# A nanobody against a fungal cupin domain

The starting design is a nanobody that meets its target, a Cupin type-2 domain-containing protein from Tremellomycetes, mainly through CDR3. That loop pairs backbone to backbone with a target strand, while CDR1, CDR2 and the framework add mostly polar contacts.

Target: MSTPEPASRYITGHDQEGRAVFQFEGPIEYTSIREKSGRDALFGVAWKNDGFPVDNQIDIDQAVKGGPIHNEKGTIVRIVEFPPQSSSPAHRTVSLDYGIMVSGIVHLELEDGDERRLVPGDIAVQRGTVHTWHNRTDEYARMVFVLVAAKPVIINGQALGDNWE

Starting design: QVQLVESGGGLVQAGGSLRLSCAASGFTNRVWRMEWYRQAPGKEREGVAYIYVEGHGTRYADSVKGRFTISRDNAKNTVYLQMNSLKPEDTAVYYCNVLELITPDLAYRYWGQGTQVTVSA

Predicted complex (target, then binder):
Amino acid sequence: MSTPEPASRYITGHDQEGRAVFQFEGPIEYTSIREKSGRDALFGVAWKNDGFPVDNQIDIDQAVKGGPIHNEKGTIVRIVEFPPQSSSPAHRTVSLDYGIMVSGIVHLELEDGDERRLVPGDIAVQRGTVHTWHNRTDEYARMVFVLVAAKPVIINGQALGDNWE
Amino acid sequence: QVQLVESGGGLVQAGGSLRLSCAASGFTNRVWRMEWYRQAPGKEREGVAYIYVEGHGTRYADSVKGRFTISRDNAKNTVYLQMNSLKPEDTAVYYCNVLELITPDLAYRYWGQGTQVTVSA
């Protein structure tokens, strides 16, 4: 079983005369999680920016391998390759997450085993909810996530924070 | 080498009981969750019950709530499914699976070979 080829990114900007140009491009660099039996999980960052509104004059490529899932100061775009027969254990991030299903099949599980099946073209919008991703197939599945910094949800006076650990 | 061995299947009359076992071994990391699935002829595999190894909780499909109980023996790394008040509709191959926690954000799933349960009228 071979790992999927990385997706590429194409990041535009402006030259000194204000003309549109490609500034950063190429295969997204993946961080791999230690594999067992050839089933590496792969995570990449396509772009990261701070602040809102975004300042498109900042010519710094903030996309680095690894790091936190979401950007507390702004937005991050991630690609995830879910290996065959894998799950992402239940967690919450304090963010608004747009999850775009690109290839394969995954299930999104919320509380108490409530699940929905996603196929290519489906979109999951997660508003700070605890969730688990399942790939119960024998093929890699690919999703793209856009995570936007968000206020924590407050229940009975208590913020629902990152519960990763 | 991870191994999952199911046992306890068989033929039983409606209203009867069976207890399935799944002994899990060969993991290098801790187990996060243990699950039972079933697949009837001509149908898709469906979840029946699961149990977290640490922390709290069991979950059940609506079709088995009140009749089936999932449990585990931590010392033997074994999960059980006690099936009571069995109905012909419960006839299926029952599979266990185990999620091994590799990192806080990744678990690998392993499937057993399955054990046949047949409930006669």

All structures and effects on binding here are a model's informed guesses, not measurements. Residues are numbered sequentially, not by an antibody scheme. Each variant is made from, and compared with, the incumbent, the best design so far.

## The CDR loops along the target's strands

Binder G26 in CDR1 has no lasting target contact, while Y108 in CDR3 rests on target R39 and hydrogen-bonds to its backbone. Does G26R/Y108F weaken or strengthen the binder's grip?

Result: It greatly weakens the predicted grip, and no reliable bound arrangement emerges. Phenylalanine lacks tyrosine's hydrogen-bonding hydroxyl, but the added arginine could also be responsible.

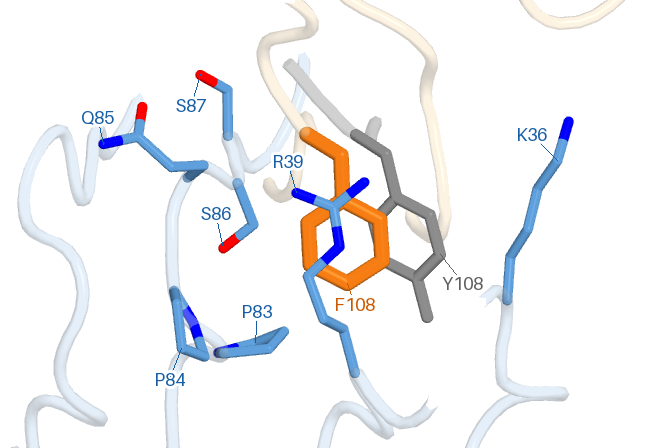
Y108F is overlaid on the earlier pose near target R39, Q85 and S86, with the old side chain gray, the new one orange and target residues blue. Throughout, dashed lines are the polar contacts of just the one model drawn; a bond that most other predictions lack is treated as absent in the text.

How does Y108L alone, replacing that same tyrosine against target R39, change affinity?

Result: Predicted affinity falls sharply, and the binder's placement becomes uncertain. In the starting loop, the tyrosine's ring or hydrogen bond may help hold CDR3 in place.

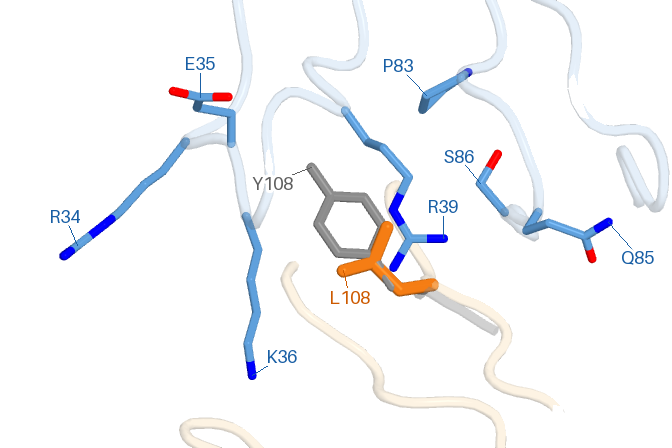
Y108L is overlaid on the earlier pose beside target E35, R39 and S86.

Binder Y52 in CDR2 only grazes target E109. Gain, loss or no change from Y52L?

Result: A large predicted loss, with no dependable pose. So faint a contact does not explain it; the tyrosine may instead support the binder's own loops.

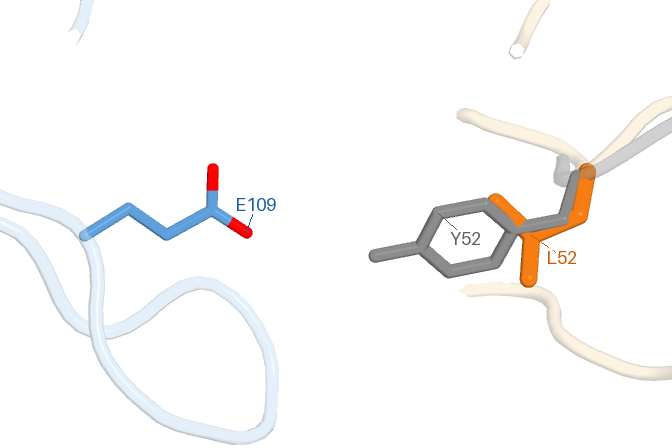
Y52L is overlaid on the earlier pose beside target E109.

Binder G26 has no steady partner, and Y110 in CDR3 just brushes target R39. Does G26D/Y110K weaken or strengthen the grip?

Result: The modelled grip is far weaker, and the complex is poorly defined. Lysine might be repelled by target R39, or losing glycine might strain CDR1; this variant cannot separate the two.

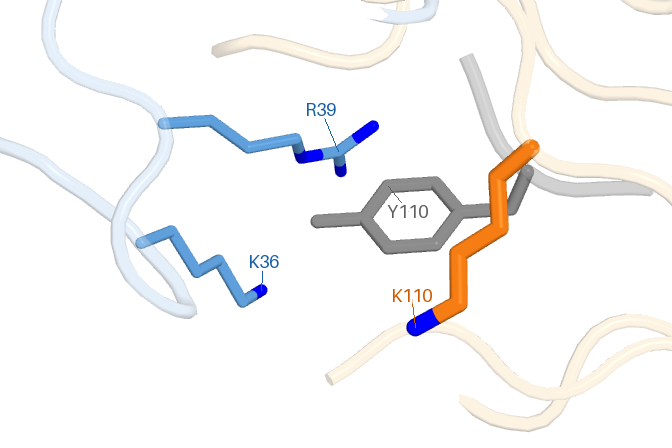
Y110K is overlaid on the earlier pose near target K36 and R39.

Binder R109 makes backbone hydrogen bonds to target R39 and Q85, and further hydrogen bonds to S87 and H134. It lies against target Q85 and the similarly charged R136. How does R109S change affinity?

Result: Expected affinity drops steeply, and no clear binding mode remains. Serine removes the like-charge pairing but is probably too small to cover this surface.

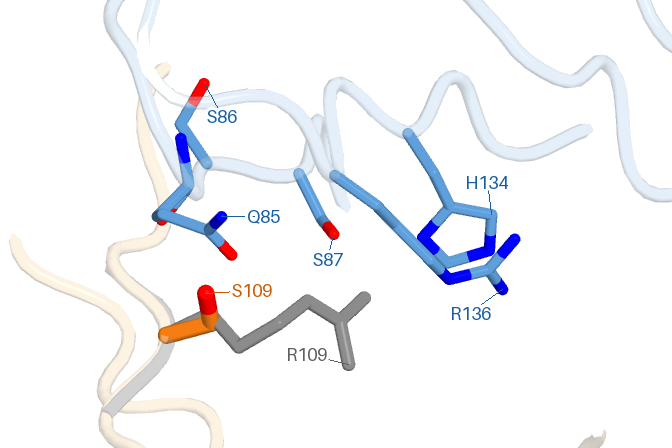
R109S is overlaid on the earlier pose among target Q85, S87, H134 and R136.

Binder L106 nestles against target I33, A41 and P83, while Y110 skims target R39. Gain, loss or no change from L106N/Y110W?

Result: A large computed loss, without a trustworthy pose, so the starting design remains the incumbent. Polar asparagine plausibly suits that hydrophobic patch poorly, though the bulky tryptophan may share the blame.

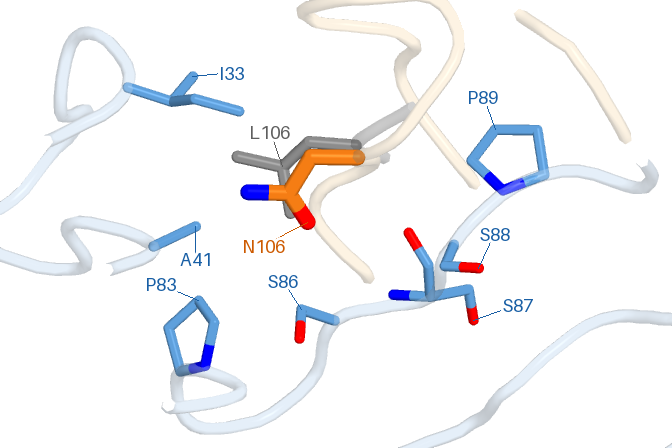
L106N is overlaid on the earlier pose by target I33, A41 and P83.

## The CDR3 tip and target W164

Binder P104 leans on target W164. Does P104R weaken or strengthen the grip?

Result: It strengthens the predicted grip and is carried forward. Arginine still lies against target W164, while binder R109 loses its backbone bond to target R39. These contacts do not explain the gain; removing proline's backbone constraint may let the tip settle better.

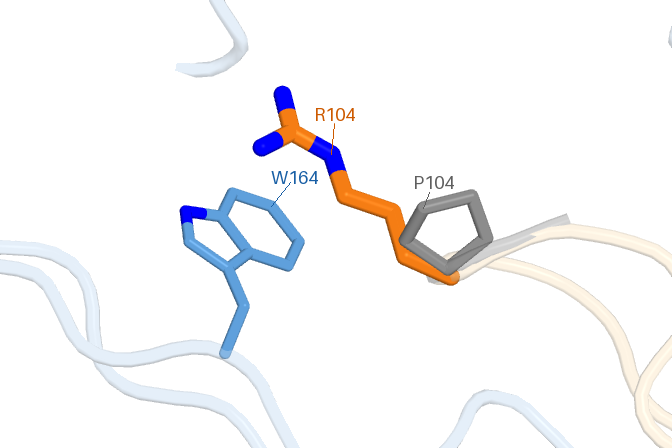
P104R is shown beside target W164.

In the new incumbent, binder D105 only skirts target I33, S87, S88, P89 and W164. How does D105L change affinity?

Result: Predicted affinity rises, and the change is kept. Leucine sits against target I69 and W164 and makes a backbone hydrogen bond to S88, while binder A107 gains contact with target P89. A hydrophobic side chain likely suits these largely nonpolar surroundings better than a carboxylate, which is costly to take out of water.

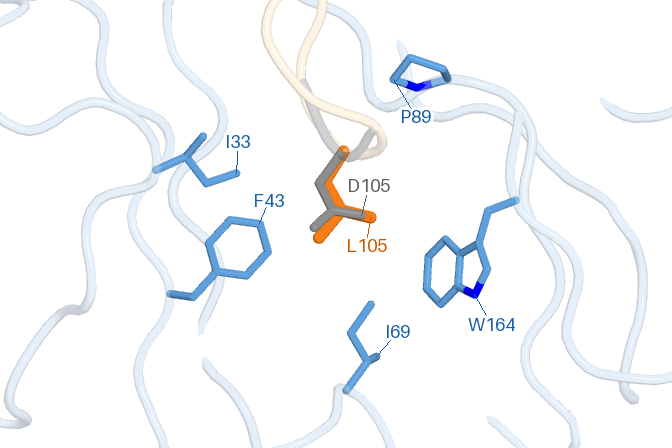
D105L is shown among target I33, F43, I69, P89 and W164.

## CDR2 and target E109

Binder Y50 touches target E109 and G113, hydrogen-bonding to the former and to the backbone of the latter. Gain, loss or no change from Y50F?

Result: Essentially no predicted change, and the incumbent stays. Phenylalanine keeps the contact with target G113 but neither hydrogen bond. Elsewhere, binder Y108 trades target S37 for E35 and S86, and binder I102 leaves target R34. The hydroxyl seems dispensable, unless these shifts compensate for it.

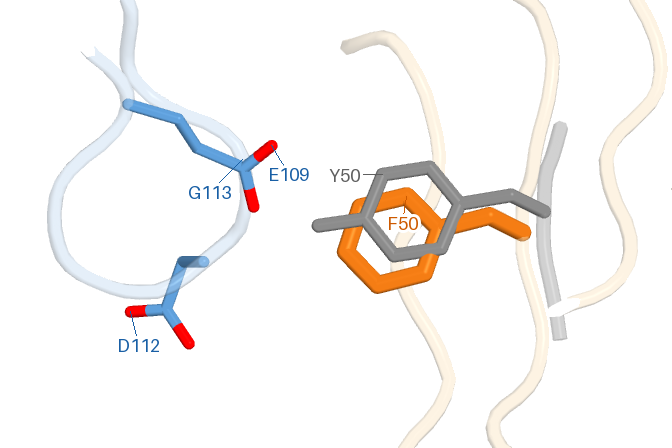
Y50F is shown with target E109, D112 and G113.

## The length of CDR3 and neighbouring CDR1

Binder L106 still occupies the patch formed by target I33, A41 and P83. Does L106Y weaken or strengthen the grip?

Result: The computed grip is much weaker. Tyrosine reaches the same residues, but binder L105 loses its contact with target I69 and its backbone bond to S88. The larger ring probably fits the patch awkwardly and displaces the loop.

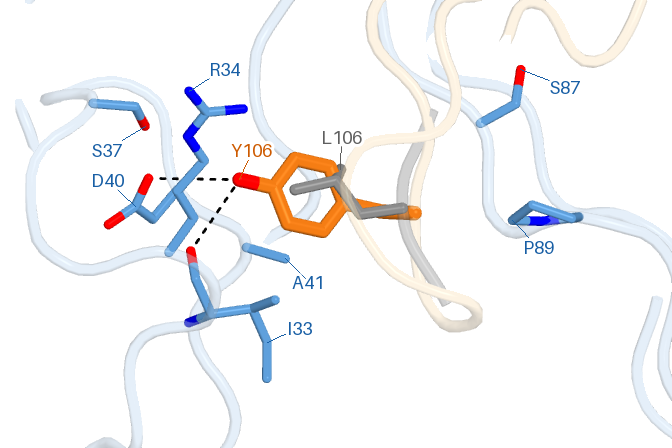
L106Y is shown near target I33, R34, S37 and A41.

Binder T28 in CDR1 has no stable target contact. Binder Y108 now lies against target R34 and R39, hydrogen-bonding to S37 and the R39 backbone. How does T28D/Y108L change affinity?

Result: Modelled affinity rises, and this variant becomes the incumbent. Binder D28 forms a salt bridge with target K36, and binder L108 fits against target E35, R39 and S86. Binder I102 shifts from target R34 to E35, which also comes close to the like-charged binder E100. Binder L105 gives up target I69 and S88, so those contacts appear inessential.

Y108L alone fares badly in the starting design. The salt bridge may outweigh its cost here, or the altered CDR3 tip may accommodate leucine better. Neither change can be credited alone.

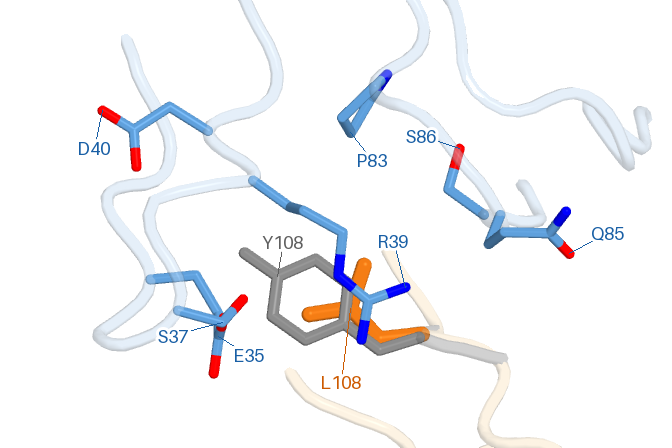
Y108L is shown among target E35, S37, R39 and S86.

Binder R104 rests on target W164. Gain, loss or no change from R104K?

Result: No appreciable change is predicted, so arginine stays. Lysine keeps the contact with target W164, as seems reasonable for another long, flexible side chain.

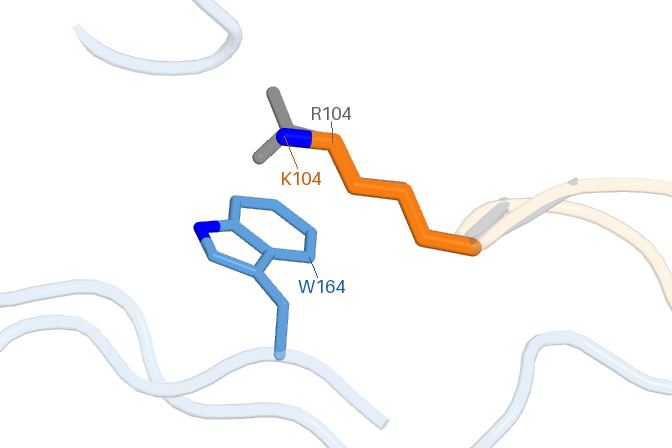
R104K is shown next to target W164.

Binder A107 pairs its backbone with that of target S87 and touches P89. Does A107Y weaken or strengthen the grip?

Result: It severely weakens the expected grip. Tyrosine keeps the backbone bond and spreads over target S87, S88 and P89, but binder W32 and L101 both lose their hold on P89. The ring likely crowds them out, and easing the like-charge approach of binder E100 to target E35 does not appear to compensate.

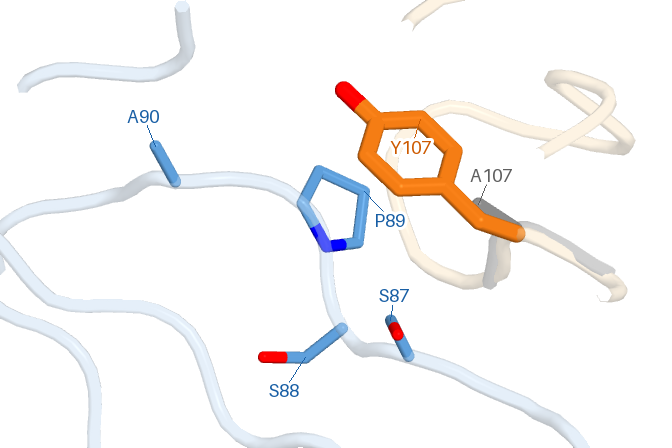
A107Y is shown along target S87, S88, P89 and A90.

In this incumbent, binder R109 bonds through its backbone to target R39 and Q85, and presses against Q85 and the positive R136. How does R109Y change affinity?

Result: Predicted affinity is about the same, and arginine is retained. Tyrosine preserves those contacts without the charge, touches target S86 and hydrogen-bonds to H134 and R136. Given serine's poor showing, side-chain size probably matters more here than charge.

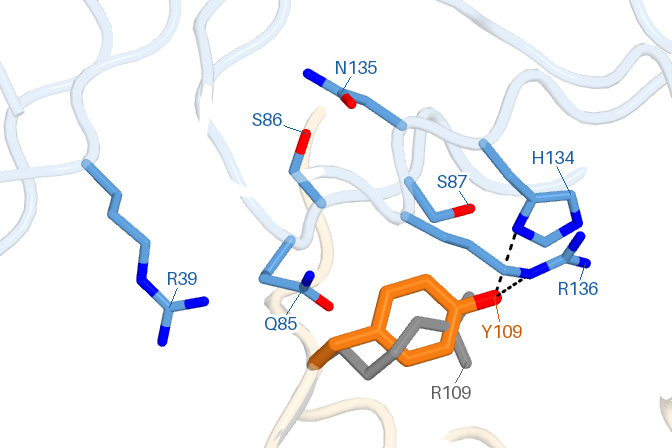
R109Y is shown among target R39, Q85, S86, H134 and R136.

With binder R104 still against target W164, is there gain, loss or no change from R104S?

Result: Essentially no computed change, and the incumbent stands. Serine only brushes target P89, W164 and E165. Binder R59 swaps its salt bridge with target D112 for a bond to that residue's backbone and contact with G113. Since arginine, lysine and serine fare alike, the earlier gain probably comes from removing proline.

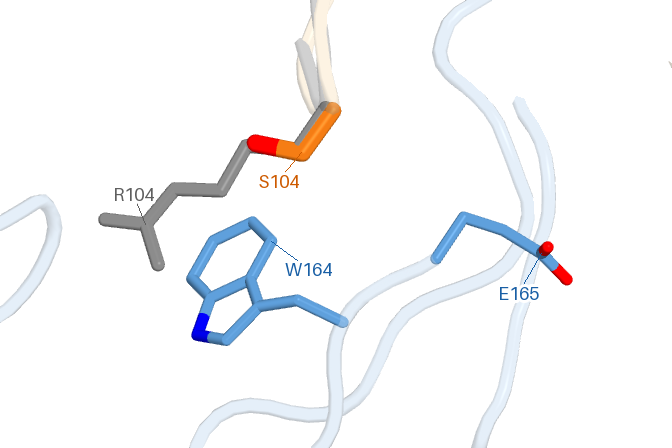
R104S is shown near target W164 and E165.

## The whole interface

The best design carries T28D/P104R/D105L/Y108L. It is predicted to bind far better than the starting design, with a confidently modelled interface.

Final design: QVQLVESGGGLVQAGGSLRLSCAASGFDNRVWRMEWYRQAPGKEREGVAYIYVEGHGTRYADSVKGRFTISRDNAKNTVYLQMNSLKPEDTAVYYCNVLELITRLLALRYWGQGTQVTVSA

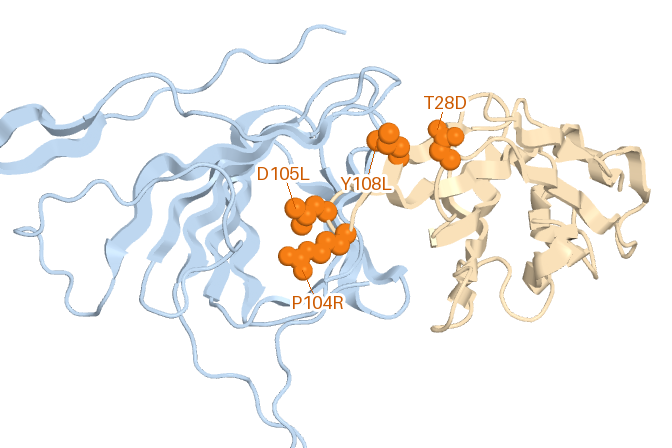
The final complex shows the target in pale blue and the binder in pale orange, with side chains that differ from the start as orange spheres.

What does this target want from a binder?

The predictions favor a CDR3 whose backbone at binder positions 107 and 109 pairs with target S87 and Q85. Beside that pairing they favor medium-sized hydrophobic side chains: binder L105 ends up against target I33, F43 and W164, and binder L106 against target I33, A41 and P83. Binder position 107 is best kept small, leaving target P89 open to binder W32 and L101. Binder position 109 suits a large residue, arginine or tyrosine, while 104 accepts arginine, lysine or serine.

At the rim, binder L108 is favored only as tested, with the altered tip and with binder D28 facing target K36. Salt bridges from binder R33 to target E109 and from binder R59 to target D112 persist, though neither residue is varied. Binder position 50 takes tyrosine or phenylalanine.

Within the binder, the predictions argue against proline at 104, aspartate at 105, tyrosine at 106 or 107, serine at 109 and leucine at 52. Asparagine at 106 and changes at G26 or Y110 also warrant caution, although they are tested only in pairs.